# Shaping a nanobody against a polyketide cyclase

The target is a polyketide cyclase from Actinomycetospora, or possibly one domain of it.

Target sequence: MKESISIAAPVSTVVGVVSDLENPDRWANEAKAAEVQAHDADGRPSSIKVTLGAVGFRTTATYEVAYTDSSVTLTCSGDGGRLIRSSVITYEAAESGEGTELTMTSTMEVTVPVPEWGLERAMTRSARKNLESVRKDAEGAGGS

The binder is a nanobody, numbered sequentially along its chain rather than by an antibody scheme.

Starting sequence: EVQLVESGGGLVQAGGSLRLSCVASGITLDGYLNAWYRQPPGNERDWVATIWGDLTKYADSVKGRFTVSRDNAKNTLYLQMNSLEPEDTATYYCWDAYYDIWGQGTLVTVSS

Co-folded model of the target and the binder:
Amino acid sequence: MKESISIAAPVSTVVGVVSDLENPDRWANEAKAAEVQAHDADGRPSSIKVTLGAVGFRTTATYEVAYTDSSVTLTCSGDGGRLIRSSVITYEAAESGEGTELTMTSTMEVTVPVPEWGLERAMTRSARKNLESVRKDAEGAGGS
Amino acid sequence: EVQLVESGGGLVQAGGSLRLSCVASGITLDGYLNAWYRQPPGNERDWVATIWGDLTKYADSVKGRFTVSRDNAKNTLYLQMNSLEPEDTATYYCWDAYYDIWGQGTLVTVSS
């Protein structure tokens, strides 16, 4: 899935929100729990263990995290518990007028066959809620 | 204690029908992702059907013949198997994704 939202805040503020993996519950409604496993040389989280909850299932996965000035990418390729075979989540921020266009891209393979259209709809719904939470946090921080 | 118990297996002639049950205790099945798997003699466990809320999916080999369903009042998952064939002979297991637990299995034997 791929979803975008317009945020009335600078790119640096928006990237700051989605980079806050020490306190993801402020901006990520779907993360039921998160534990930082490692930090990179700049002291930013480079590995997190996340408990994801959705209707009808719950799983814990370890994501490796990579940062740029305008993006955060989370990758699970080896430790997705028993349900996630692979997952890539990317938040990418781009300047748009006086604000930011934040794009979330997410792919996920699960180990049990499910209706693909049902999974895609659930991921899209979850992404839209997540992007709205990021906007609310970023505009509150920038618009105070 | 979280537990899944399958029942309803047995010997049936080809072309016949059988309904398997999976009774859950310690959890509620409503809305959860559950699946049926089967293990033919001497083979690995194969996926048969998934139920996730109102969504269902079936393996190609059983599509149109098997139906998965749930009775929330009885906290029970069902697999209705029609037009049974000898290659359907297997031990059938139910699985719950939330707790990652399996039942002990129920044997289905389809004779020619």

The site spans the target's strand and loop around G53–R58, loop residues R82 and L83, and the V112–P115 loop with the helix that follows. All structures and outcomes here are computed, not measured. Each variant is built on the best design so far and compared with it, and every mutation is in the binder.

## Variant 1

Problem: What do L33I, L55I, Y98F and D100E do together?

Solution: The variant comes out behind in the prediction and is set aside. Binder I33 and I55 touch more of the target, but F98 loses tyrosine's hydrogen bond to target R58 and its contact with F57. Binder E100 no longer forms a salt bridge with target R82. The polar losses may outweigh the added packing.

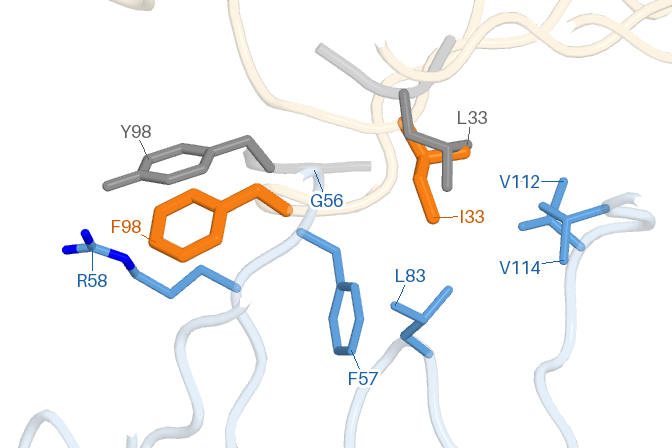
L33I and Y98F near target G56, F57 and R58, with old side chains gray, new ones orange and target residues blue. Throughout, dashed lines are the polar contacts of just the one model drawn; the text counts only contacts that most of the models share.

## Variant 2

Problem: How does the design respond to W52L, L55G and Y99D?

Solution: The calculation finds it about level, so the starting design stays. In CDR2, L52 covers less target than tryptophan and loses a hydrogen bond to target V55's backbone, while G55 only grazes target P115. New salt bridges, from binder D99 to target R58 and binder D54 to target R121, may compensate.

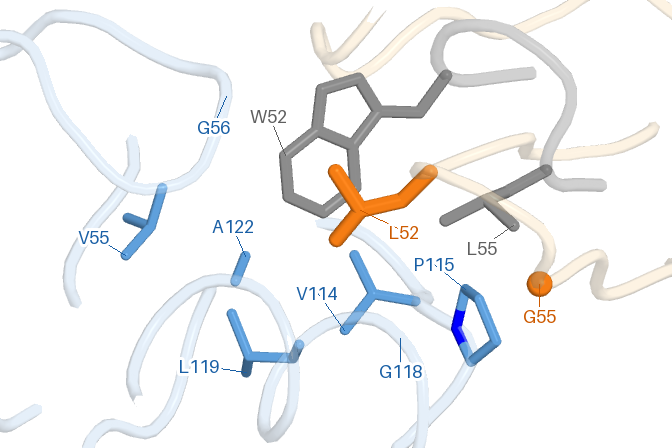
W52L and L55G near target V55, P115 and L119.

## Variant 3

Problem: What follows from K57L alone, in CDR2?

Solution: It is far inferior by the score and is dropped. Lysine lay along target P113, V114 and P115 and hydrogen-bonded to the V114 backbone. With leucine, no reliable binding arrangement emerges. This loop seems to suit a long, flexible chain with a polar tip.

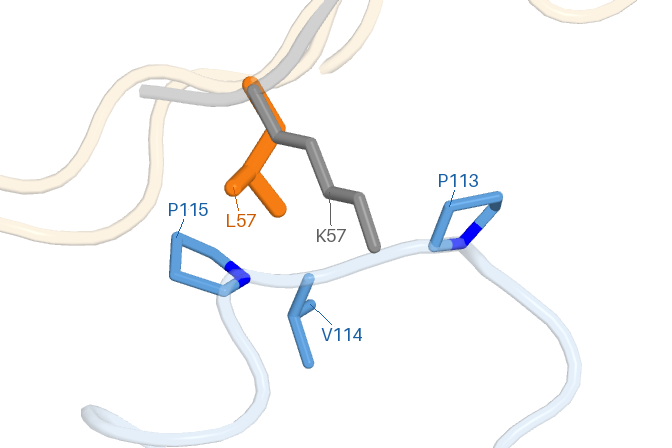
K57L overlaid on the earlier pose, beside target P113, V114 and P115.

## Variant 4

Problem: What happens with Y32N, W52L, D54G and Y99D?

Solution: This combination comes out ahead in the prediction, and all four mutations carry forward. Binder L52 rests against target P115, G118 and L119, and D99 pairs with target R58, where tyrosine had no stable contact. Binder G53 gains a backbone hydrogen bond to target R121. N32 only brushes the target, and G54 has no steady partner.

Variant 2 shared W52L and Y99D without gaining, so context seems to matter, and no single mutation earns the credit.

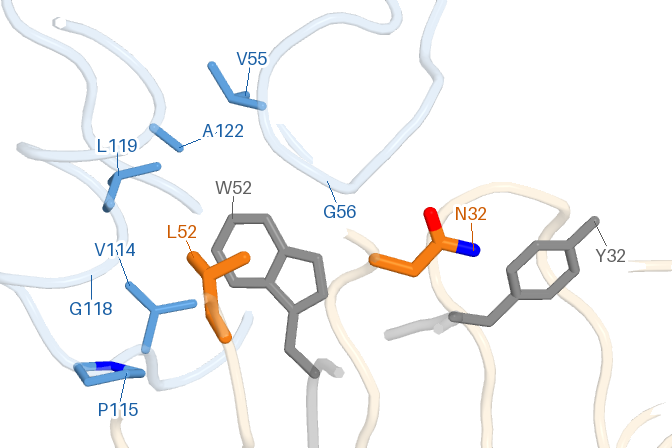
W52L and Y32N near target G56, P115 and L119.

## Variant 5

Problem: How do L52V, W95L and Y98V fare?

Solution: They are strongly disfavored by the calculation and are discarded. No trustworthy pose remains. In CDR3, W95 had covered target L83 and V112, and Y98 had covered target G53, F57 and R58. Shrinking both along with L52 plausibly removes too much packing surface.

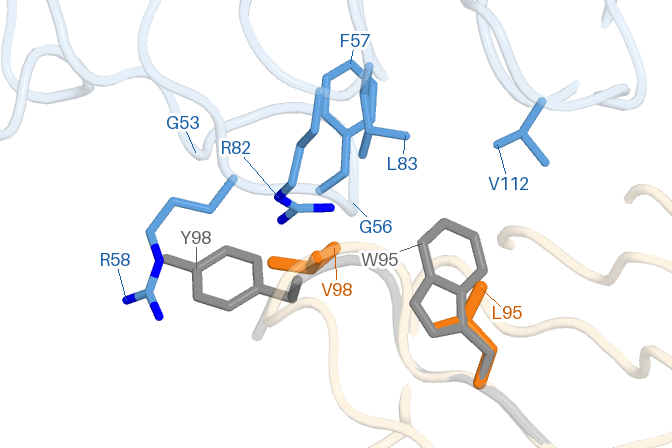
Y98V and W95L overlaid on the earlier pose, near target F57, R58, L83 and V112.

## Variant 6

Problem: What does T50V, at the start of CDR2, do?

Solution: It falls far behind in the prediction, so threonine stays. Valine is similar in shape but has no hydroxyl. It touches target P113, yet loses the hydrogen bond to that backbone and the contact with V114. Binder K57 also leaves target P113. The hydroxyl probably helps position the binder on this loop.

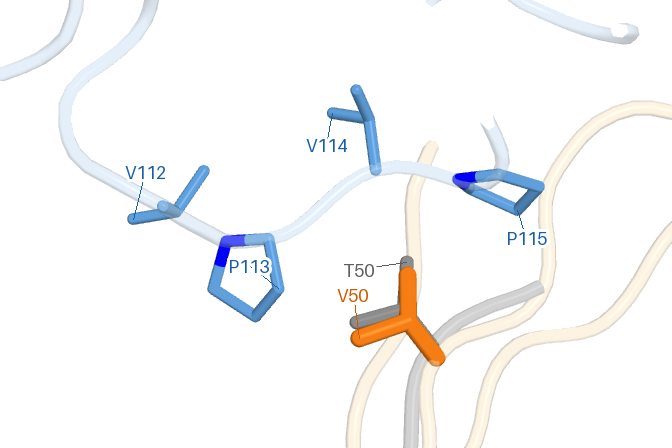
T50V beside target V112–P115.

## Variant 7

Problem: What comes of L55I, A97K and Y98P?

Solution: The set is computed to be very unfavorable and is not kept. The complex cannot be placed with confidence. Binder A97 had touched target F57, so lysine may bring bulk and positive charge too near the target's arginines. Proline removes the Y98 ring and constrains CDR3. Either could contribute, as could L55I.

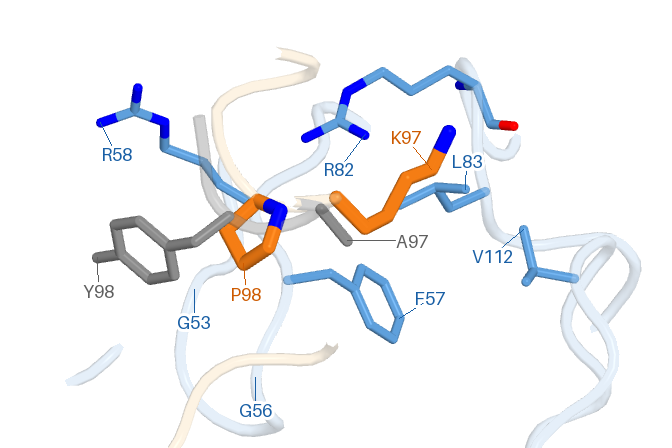
Y98P and A97K overlaid on the earlier pose, near target F57, R58 and R82.

## Variant 8

Problem: How does L33F, in CDR1, compare?

Solution: By the score it is far inferior, and leucine remains. L33 touched target V114 and made a backbone-to-backbone hydrogen bond with target G56. Phenylalanine yields no dependable pose, whereas isoleucine preserved that bond in variant 1. An aromatic ring may be too bulky here.

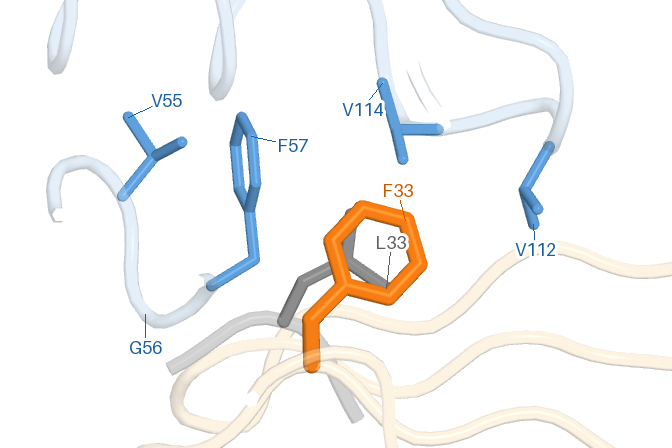
L33F near target G56, F57, V112 and V114.

## Variant 9

Problem: What is the effect of G54F, in CDR2?

Solution: The calculation strongly disfavors it, so glycine stays. Neither residue contacts the target steadily, but nearby contacts vanish: binder T50 with target V114, binder L52 with target P115, and binder G53's hydrogen bond to target R121. The effect is probably indirect, through the shape of CDR2.

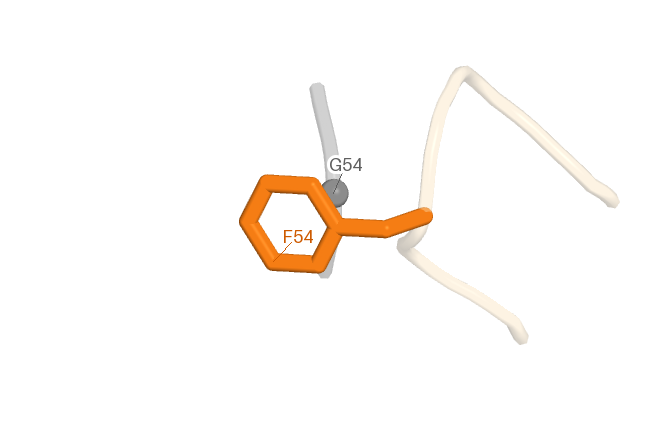
G54F, with no target residue close enough to draw.

## Variant 10

Problem: Where do T50N, T56K and Y98N leave the design?

Solution: They leave it far behind in the prediction and are dropped. No convincing pose is found. The binder gives up the threonine bonded to target P113 and the ring against target F57 and R58, while T56 had scarcely met the target. The individual costs cannot be separated.

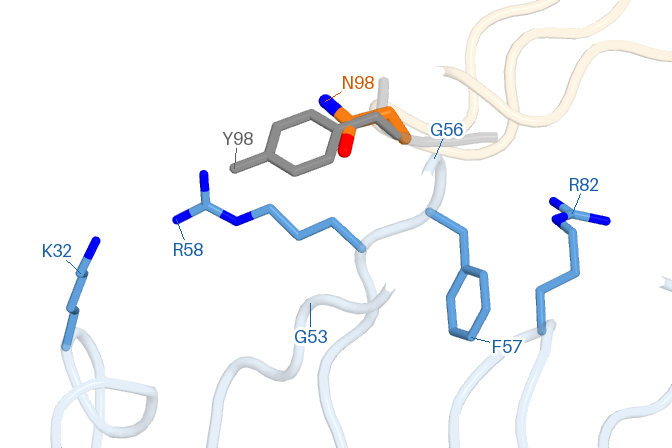
Y98N near target G53, F57 and R58.

## Variant 11

Problem: What results from G31K, N32F, L52W and K57L?

Solution: The result is computed to be highly unfavorable and is set aside. The pose becomes uncertain, as it did with K57L alone. Losing lysine's contacts with target P113–P115 may be explanation enough, so we learn little about the other three mutations.

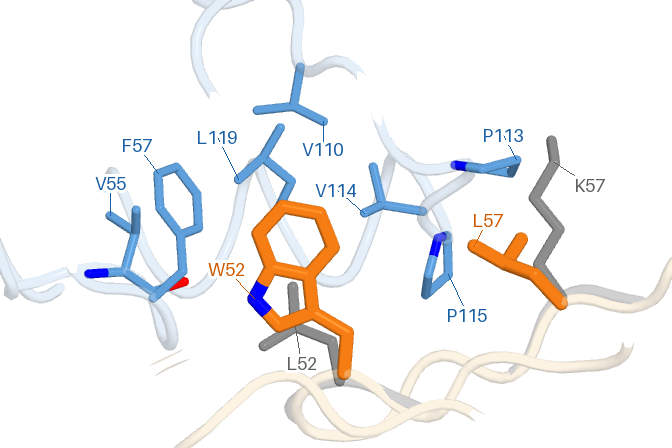
L52W and K57L overlaid on the earlier pose, near target P113–P115 and L119.

## Variant 12

Problem: What does G53A, in CDR2, change?

Solution: It is superior by the score and carries forward. Alanine keeps the backbone hydrogen bond to target R121 and adds packing against target G118 and R121. Binder L33, L52 and L55 also gain contacts. The methyl group appears to fill a small space against the helix.

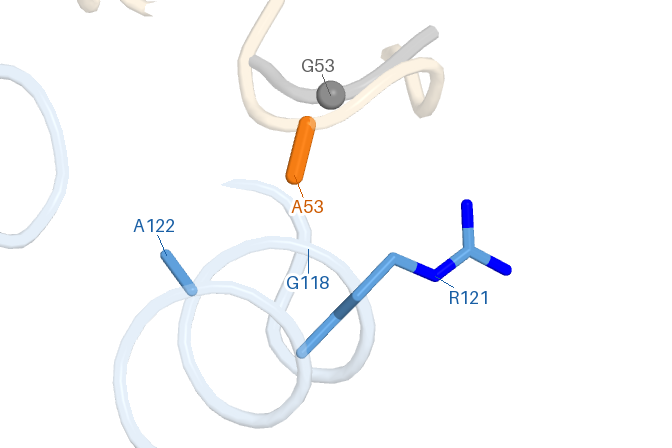
G53A beside target G118, R121 and A122.

## Variant 13

Problem: How do T28N, G31E and K57L perform?

Solution: This variant comes out far behind in the prediction and is not retained. Binder T28 and G31 had little or no target contact, whereas K57 lined target P113–P115. K57L again coincides with an unreliable pose, making it the likeliest cause.

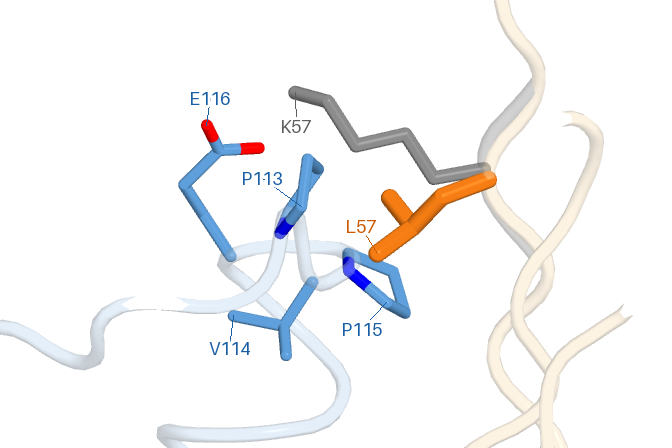
K57L overlaid on the earlier pose, near target P113–E116.

## Variant 14

Problem: What is the outcome of G31E, A53G and L55G?

Solution: The calculation favors this variant, which becomes the best design so far. In CDR1, E31 forms a salt bridge with target R125, where glycine merely grazed target G56. Both new CDR2 glycines give up packing against the target helix, though binder G53 keeps its hydrogen bond to target R121. The salt bridge plausibly outweighs those losses, but G31E is not tested alone.

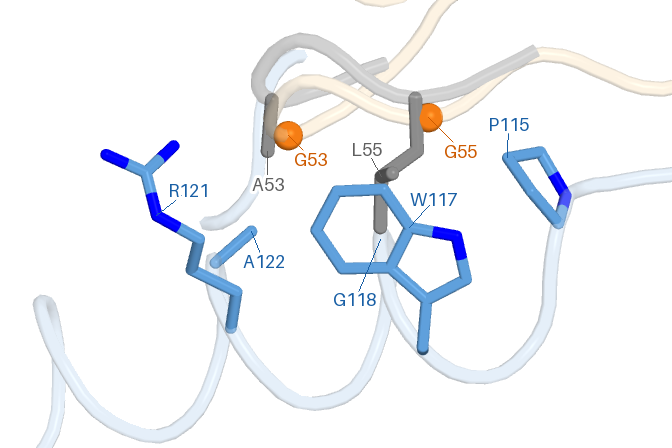
L55G and A53G near target P115, W117, G118 and R121.

## Variant 15

Problem: What do T50S, G53K and D99L bring?

Solution: They are computed to be strongly unfavorable and are discarded. Binder S50 keeps the hydrogen bond to target P113 but loses contact with V114. Binder K53 loses the bond to target R121 and sits close to the like-charged R125, while L99 gives up the salt bridge with target R58. Repulsion and lost polar contacts probably both contribute.

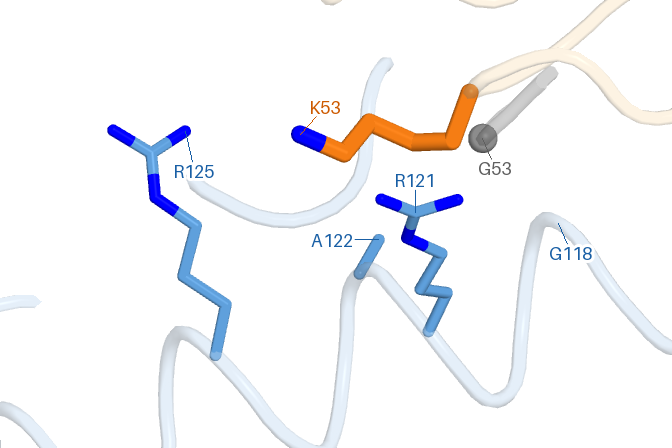
G53K near target G118, R121, A122 and R125.

## The final design

Variant 14 is the best overall, far ahead of the start in the prediction and with a confidently modelled interface. It carries G31E, Y32N, W52L, D54G, L55G and Y99D.

Final sequence: EVQLVESGGGLVQAGGSLRLSCVASGITLDENLNAWYRQPPGNERDWVATILGGGTKYADSVKGRFTVSRDNAKNTLYLQMNSLEPEDTATYYCWDAYDDIWGQGTLVTVSS

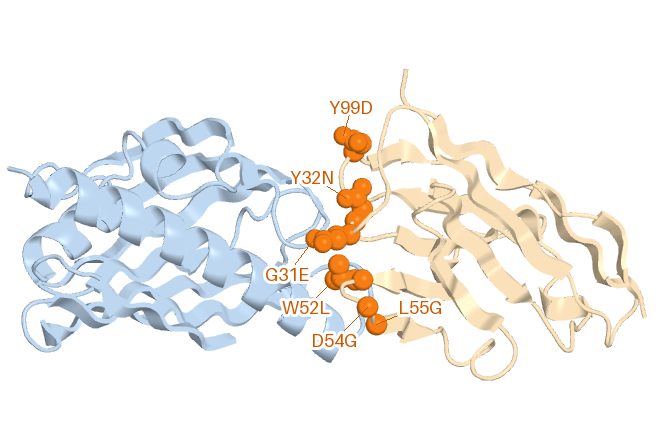
The final complex, with the target pale blue, the binder pale orange and side chains that differ from the start as orange spheres.

## What this target wants

The predictions favor acidic partners for the target's arginines: binder E31 for R125, D99 for R58 and D100 for R82.

Along target V112–P115, they favor binder T50 with its hydroxyl and the long chain of K57, each supported by a single mutation. Binder W47, L52 and W95 supply hydrophobic packing here, and Y98 lays a ring against target F57 and R58. Binder position 33 suits leucine, with its backbone bonded to target G56. Small residues suit the CDR2 turn: glycine or alanine at 53, bonded to target R121, and glycine at 54.

The calculations disfavor leucine at binder position 57, valine at 50, and phenylalanine at 33 or 54. With less certainty, because these changes came in groups, they also argue against lysine near the target's arginines and against removing the aromatic rings of CDR3's W95 and Y98.